Interviewer: The target is a LuxR-family regulatory protein from Chishuiella, possibly a single domain of it: MEVELSPKEIQVARLLAKGLSHQEVADKIHRSKRTVESHVRSIYDKTSIKRRLGALTLWFIQSPYNIAV

The starting antibody Fv, numbered sequentially along its heavy (H:) and light (L:) chains, is: VH: QVQLVQSGAEVKETGESLNISCKVSGNTYRLYVISWVRQMPGNGLEWMGRILPRHGLANYRPSFQGHVTISADKSTSTAYLQWRSLKASDTAMYYCARHERLTTRGGYSYYGLGIWGQGTMVTVSS VL: EIVMTQSPLTLPVTPGAPASISCRSSQSLVNLIGQNLLDWYLQKPGQSPQLLIYLASNRASGVPDRFSGSGSGTDFTLKISRVEAEDVGVYYCMQPLEYIDFGQGTRLEIK

Predicted starting complex, target first:
Amino acid sequence: MEVELSPKEIQVARLLAKGLSHQEVADKIHRSKRTVESHVRSIYDKTSIKRRLGALTLWFIQSPYNIAV
Amino acid sequence: QVQLVQSGAEVKETGESLNISCKVSGNTYRLYVISWVRQMPGNGLEWMGRILPRHGLANYRPSFQGHVTISADKSTSTAYLQWRSLKASDTAMYYCARHERLTTRGGYSYYGLGIWGQGTMVTVSS
Amino acid sequence: EIVMTQSPLTLPVTPGAPASISCRSSQSLVNLIGQNLLDWYLQKPGQSPQLLIYLASNRASGVPDRFSGSGSGTDFTLKISRVEAEDVGVYYCMQPLEYIDFGQGTRLEIK
């Protein structure tokens, strides 16, 4: 059905889709890199996309979250 | 079929508050986005902002930030546009519209404003 | 904010004649995957707007094939090959990058 991200996962996904590194995302949202990487793992698990360069960006651009944030 | 049904016309005075609604009927999606669009008398369309009701995530055109509040009640599939204090310049037709998933060549998804409410006329006298 | 400029603002057309409406954006509307984020809406008299064309050239469901869209980057065109009475209304181009910006509208009239 629909893939639903948590509020924090949405925030992380948007920043990753803009090209930020995990550390840059962590700095921007004031969290540890480990916390960001936990969110990243959850995003890939929920979406079932392959961990390839550009795949998250492509998914995000086509999602309703791209409109909303 | 999905429909957006808006609340009825409003006649108000400056300084009064107002809450108008947009109910999504026939909906089977949880992740949808509703935009609000203003049309002042004799003028074109002006986007005000949008909300993702599932998460309560709203964003606004900067000129409307702080002047209106966009909210939603996901349990009733209803989006709201609210004023704390109306101005005469708020006299307008207000539309809600839902971003609908569309496909193109290559199978990529895109979202356009495919379903519109019937509009709510708001008249604010000074 | 992206400024969307339509021309003409009023377009009188003889029934059966072609019509052409121009839309220019103040910056490129191409996204990261090469799509031109330019949609066209029609608001018929007394009605809500309706989606006509999306991503510059794709007709929305139920839109007759006499409507076509073209263009890329900053310059876009909507064409109607043979105008009919039911085509009367105001045509808006729109871009959805970050915020949504509509053009001023083009009023199509039958003369």

Designer: Every structure and outcome here comes from a model's predictions rather than from experiment.

Interviewer: Does H:G106S + H:Y110P leave the predicted affinity intact?

Designer: Predicted affinity actually increases, making this the best design so far. Neither original CDR-H3 residue holds a steady contact. Now H:Ser106 grazes target Gln62, while H:Pro110 rests against target Gln62, Ser63 and Ile67. The backbone hydrogen bond to Gln62 shifts from H:Ser109 to H:Tyr108, and H:Tyr111 gains a bond to target Asn66. Proline may stiffen the loop, though either substitution could be responsible.

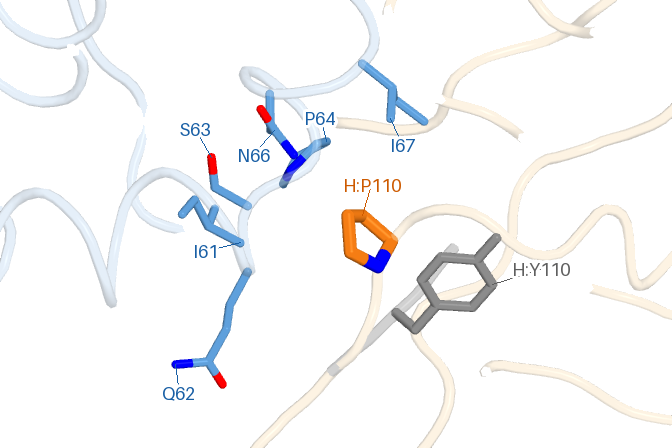
H:Y110P beside target Gln62, Ser63 and Ile67, with the old side chain gray, the new one orange and target residues blue. In every panel, a dashed line is a polar contact in that particular model; the text goes by what most predictions agree on, which may be fewer bonds.

Interviewer: In the model, does H:L52N + L:I33T tighten or loosen the complex?

Designer: It loosens the modelled complex severely, leaving no reliable pose. H:Leu52 in CDR-H2 normally lies against target Tyr65 and Ala68, and L:Ile33 in CDR-L1 against target Leu58 and Ile61. More polar replacements probably cover these hydrophobic patches poorly.

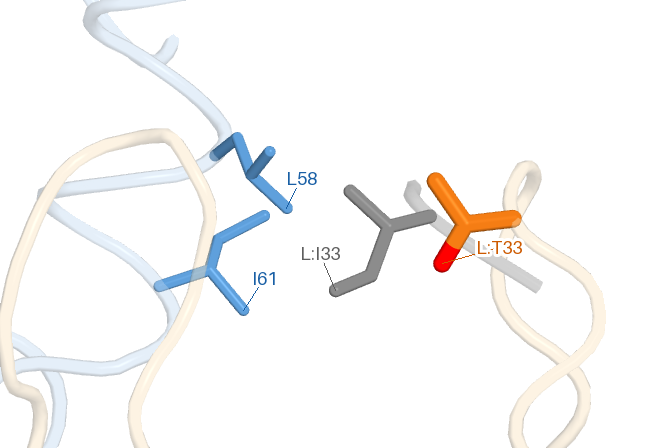
L:I33T overlaid on the earlier pose, near target Leu58 and Ile61.

Interviewer: How's predicted binding affected by H:L31I + H:R54W?

Designer: Positively, so both carry forward into the best design so far. In CDR-H1, H:Leu31 contacts target Glu2 and Tyr65; isoleucine keeps Tyr65 but trades Glu2 for Glu4. In CDR-H2, H:Trp54 replaces arginine's salt bridge to Glu4 with a hydrogen bond and still packs there. H:Arg101 also gains a bond to the target's Gln62 backbone. The branched isoleucine may fit better, but the two effects aren't separated.

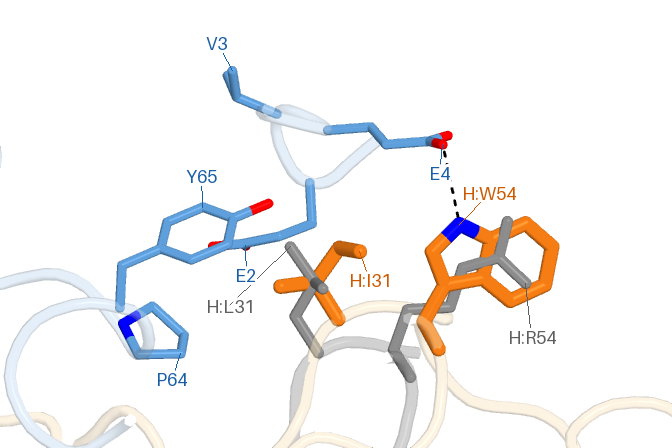
H:L31I + H:R54W near target Glu2, Glu4 and Tyr65.

Interviewer: Does predicted affinity survive H:L57Y + H:Y111H?

Designer: No, it drops sharply, and the model cannot place the binder with confidence. H:Leu57 only brushes target Pro7, Ile10 and Val69, whereas H:Tyr111 bonds to target Asn66 and covers Ile67. A tyrosine might crowd the first site, and histidine might be too small for the second.

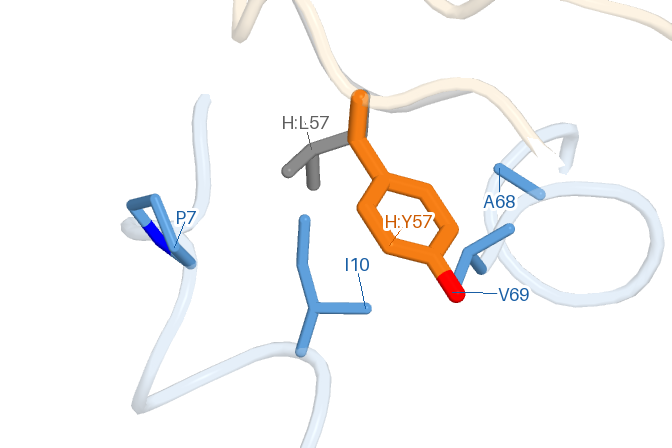
H:L57Y overlaid on the earlier pose, near target Pro7, Ile10 and Val69.

Interviewer: Does H:L52F + H:S106I tighten or loosen the modelled complex?

Designer: It loosens it greatly, and no dependable pose emerges. Phenylalanine is hydrophobic like H:Leu52, but its ring may not fit against target Tyr65 and Ala68. Isoleucine also adds bulk where H:Ser106 skims target Gln62, so the cause is uncertain.

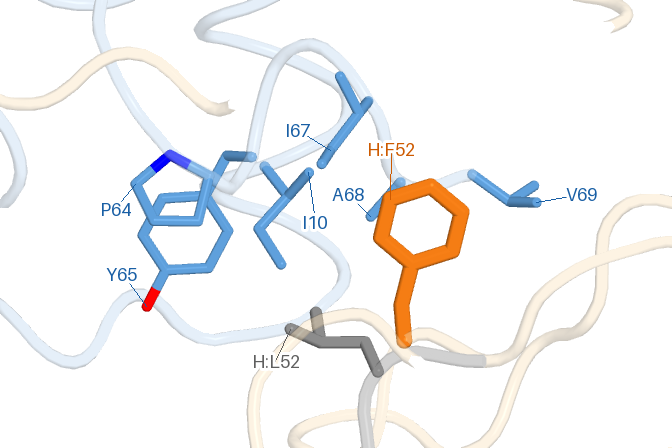
H:L52F overlaid on the earlier pose, near target Tyr65 and Ala68.

Interviewer: What does H:I31N + H:L57I do to predicted binding?

Designer: It weakens it greatly in the model. H:Asn31 forms hydrogen bonds with target Glu2, Val3 and Tyr65, but gives up isoleucine's packing against Glu4 and Tyr65. H:Ile57 stays peripheral, near target Ile10 and Ala68. The new bonds may not repay the cost of pulling a polar group out of water.

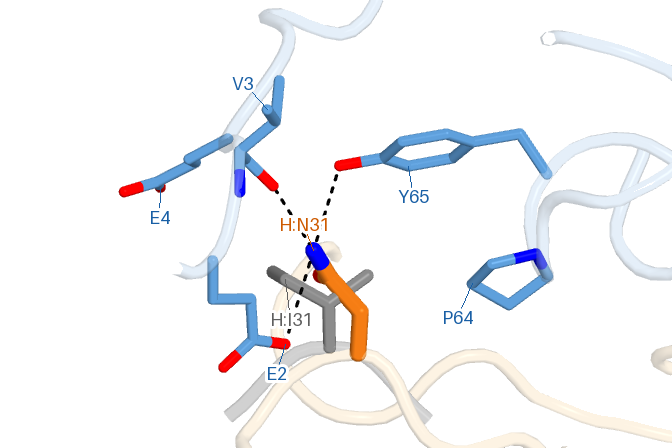
H:I31N near target Glu2, Val3, Glu4 and Tyr65.

Interviewer: Does H:W54S + H:L57I preserve the computed affinity?

Designer: Yes, computed affinity is about the same, and the best design so far stays. H:Ser54 loses tryptophan's hold on target Glu4, while H:Ile57 again grazes target Ile10 and Ala68. This suggests that tryptophan is dispensable, and that H:Asn31 caused the previous variant's decline.

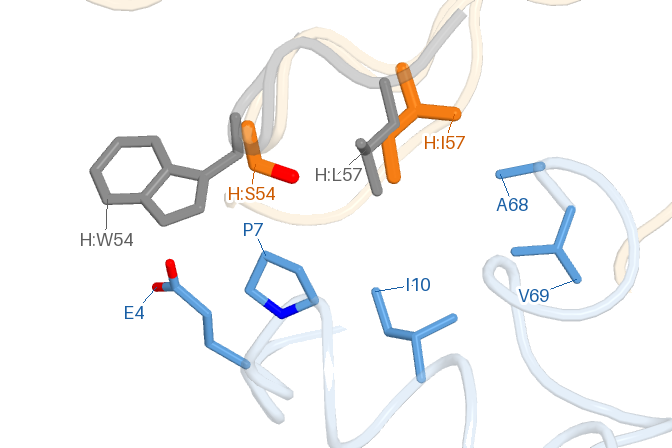
H:W54S + H:L57I near target Glu4, Ile10 and Ala68.

Interviewer: Is the modelled complex tighter or looser with H:Y108Q + L:I33F?

Designer: Much looser in the model. H:Gln108 lacks the backbone bond that tyrosine makes to target Gln62. L:Phe33 keeps target Leu58 and Ile61 but swaps Gln62 for Thr57, and L:Leu32 loses Ile61. The larger ring may push its neighbor off the helix, though the heavy-chain substitution could matter as much.

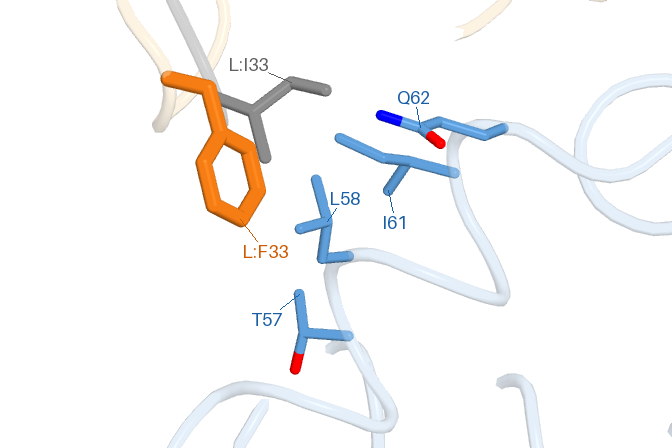
L:I33F near target Thr57, Leu58, Ile61 and Gln62.

Interviewer: How does predicted binding respond to H:R101H + H:G107R?

Designer: Negatively, with a clear predicted loss. H:His101 touches target Pro64 instead of bonding to the Gln62 backbone, perhaps because it lacks arginine's reach. H:Arg107 finds no steady partner where glycine skimmed Gln62, and H:Tyr108 loses its bond there too.

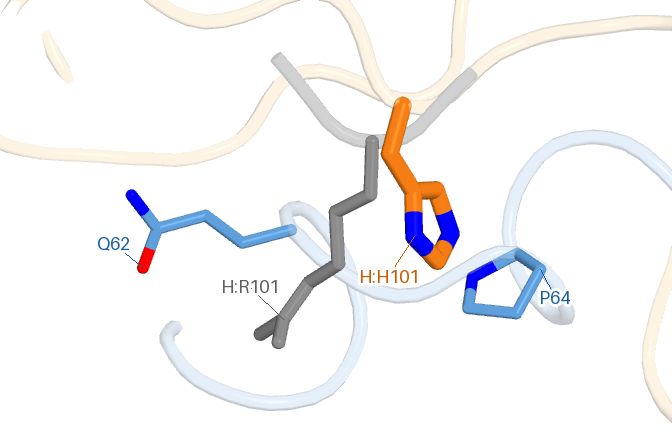
H:R101H near target Gln62 and Pro64.

Interviewer: Does H:L52K + L:Q35Y leave predicted affinity intact?

Designer: No, it falls steeply, without a trustworthy pose. Lysine brings charge to the site where H:Leu52 meets target Tyr65 and Ala68, while tyrosine enlarges L:Gln35, which only brushes target Ile61. Polar, aromatic and charged replacements of H:Leu52 all fare badly, suggesting a snug hydrophobic site, although each comes with another substitution.

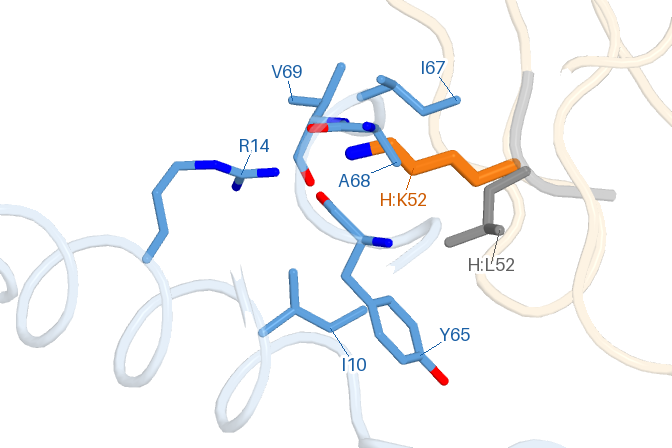
H:L52K overlaid on the earlier pose, near target Arg14, Tyr65 and Ala68.

Interviewer: Does H:Y29R + H:P110Y tighten or loosen the predicted complex?

Designer: Neither; the modelled strength is about the same, so it isn't kept. H:Arg29 retains tyrosine's contact with target Glu2 but drops Met1. Restoring H:Tyr110 loses proline's packing on target Gln62 and Ser63, and hydrogen bonds to Gln62 and Asn66 disappear. New contacts from H:Ile31 and H:Leu57 may compensate, so neither the proline nor those bonds look essential.

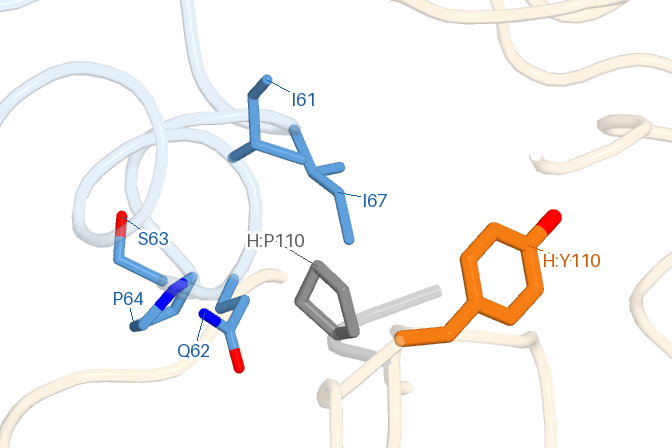
H:P110Y near target Gln62, Ser63 and Ile67.

Interviewer: How's computed binding affected by H:R30K + H:I31L?

Designer: Very negatively, the model predicts. H:Lys30 keeps arginine's salt bridge to target Glu4 and adds a backbone bond to Glu2. H:Leu31 keeps target Tyr65 but shifts from Glu4 to Glu2, much as in earlier designs. The contacts don't explain so large a loss.

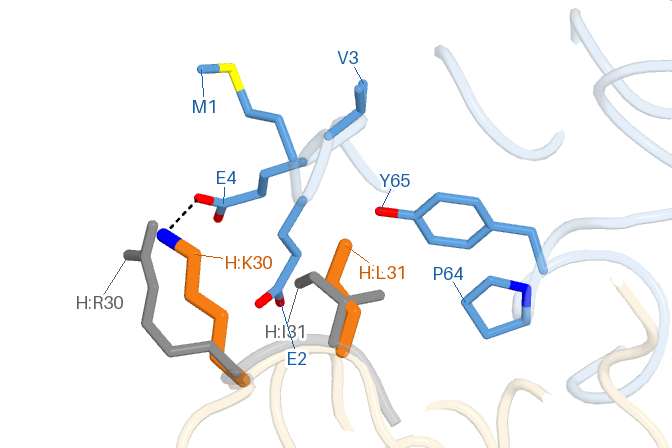
H:R30K + H:I31L near target Glu2, Glu4 and Tyr65.

Interviewer: Does predicted affinity hold up with H:W54R + H:Y111S?

Designer: No, it drops a long way. H:Arg54 restores the original salt bridge to target Glu4 in place of tryptophan's hydrogen bond. H:Ser111 loses the bond to target Asn66 and hardly reaches Ile67. Since H:54 appears tolerant, losing the tyrosine ring is the likelier cause.

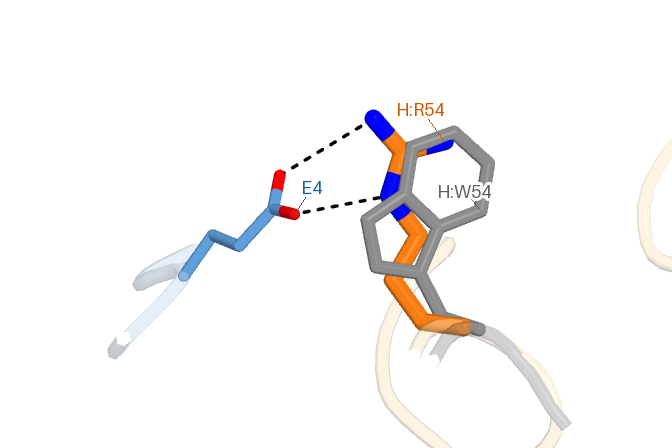
H:W54R beside target Glu4.

Interviewer: In the model, does H:I31D + H:Y111H tighten or loosen the complex?

Designer: It loosens the modelled complex considerably. H:Asp31 bonds to target Tyr65, but sacrifices isoleucine's packing and puts negative charge near target Glu2, which probably repels it. H:His111 still contacts target Ile67 but loses Asn66. Both may contribute.

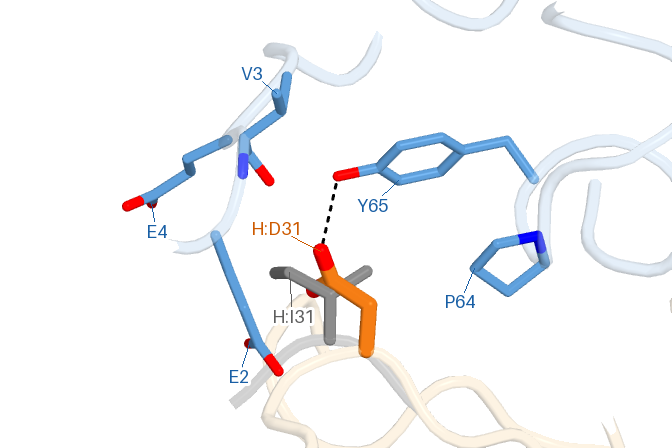
H:I31D near target Glu2, Glu4 and Tyr65.

Interviewer: What happens to predicted binding with H:I31R + H:Y111K?

Designer: It suffers badly, and no convincing pose is predicted. Arginine might seem suited to the target's nearby glutamates, but it replaces H:Ile31's compact packing on target Glu4 and Tyr65. Lysine removes H:Tyr111's ring from target Ile67. Long, charged side chains probably suit one or both sites poorly.

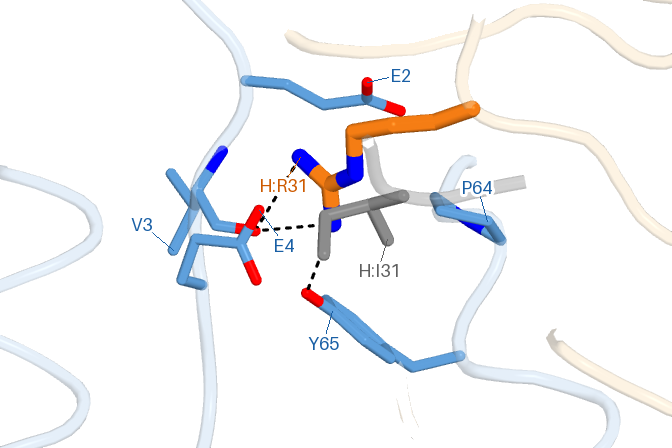
H:I31R overlaid on the earlier pose, near target Glu2, Glu4 and Tyr65.

Interviewer: Which design is best overall?

Designer: The third variant, carrying H:L31I + H:R54W + H:G106S + H:Y110P. It has a confidently modelled interface and is predicted to bind better than the start: VH: QVQLVQSGAEVKETGESLNISCKVSGNTYRIYVISWVRQMPGNGLEWMGRILPWHGLANYRPSFQGHVTISADKSTSTAYLQWRSLKASDTAMYYCARHERLTTRSGYSPYGLGIWGQGTMVTVSS VL: EIVMTQSPLTLPVTPGAPASISCRSSQSLVNLIGQNLLDWYLQKPGQSPQLLIYLASNRASGVPDRFSGSGSGTDFTLKISRVEAEDVGVYYCMQPLEYIDFGQGTRLEIK

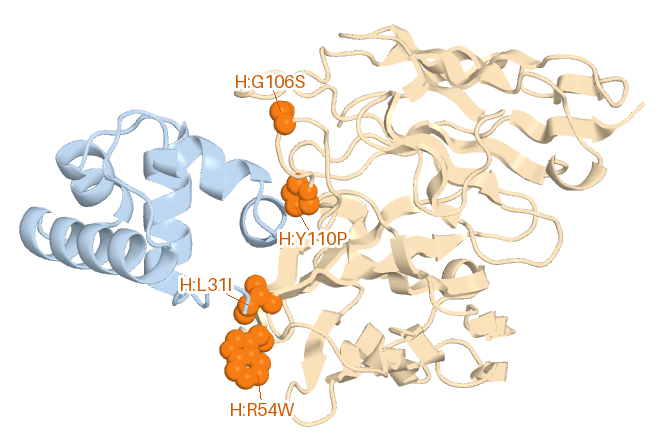
The final complex, with the target pale blue, the binder pale orange and side chains that differ from the start as orange spheres.

Interviewer: What does this target want from a binder?

Designer: The predictions favor close hydrophobic packing on its C-terminal stretch: isoleucine at H:31 against target Tyr65, leucine at H:52 against Tyr65 and Ala68, tyrosine at H:111 over Ile67, and isoleucine at L:33 against Leu58 and Ile61. Around these, the model retains H:Arg30 pairing with target Glu4, H:Arg50 and H:His55 bonding to target backbone, and H:Arg101 and H:Tyr108 bonding to Gln62.

Positions H:29, H:54 and H:110 look more forgiving, and H:57 accepts isoleucine. The predictions discourage polar or charged replacements at the packing sites, larger rings at H:52 or L:33, and negative charge near target Glu2. Because substitutions come in pairs, each preference remains an inference.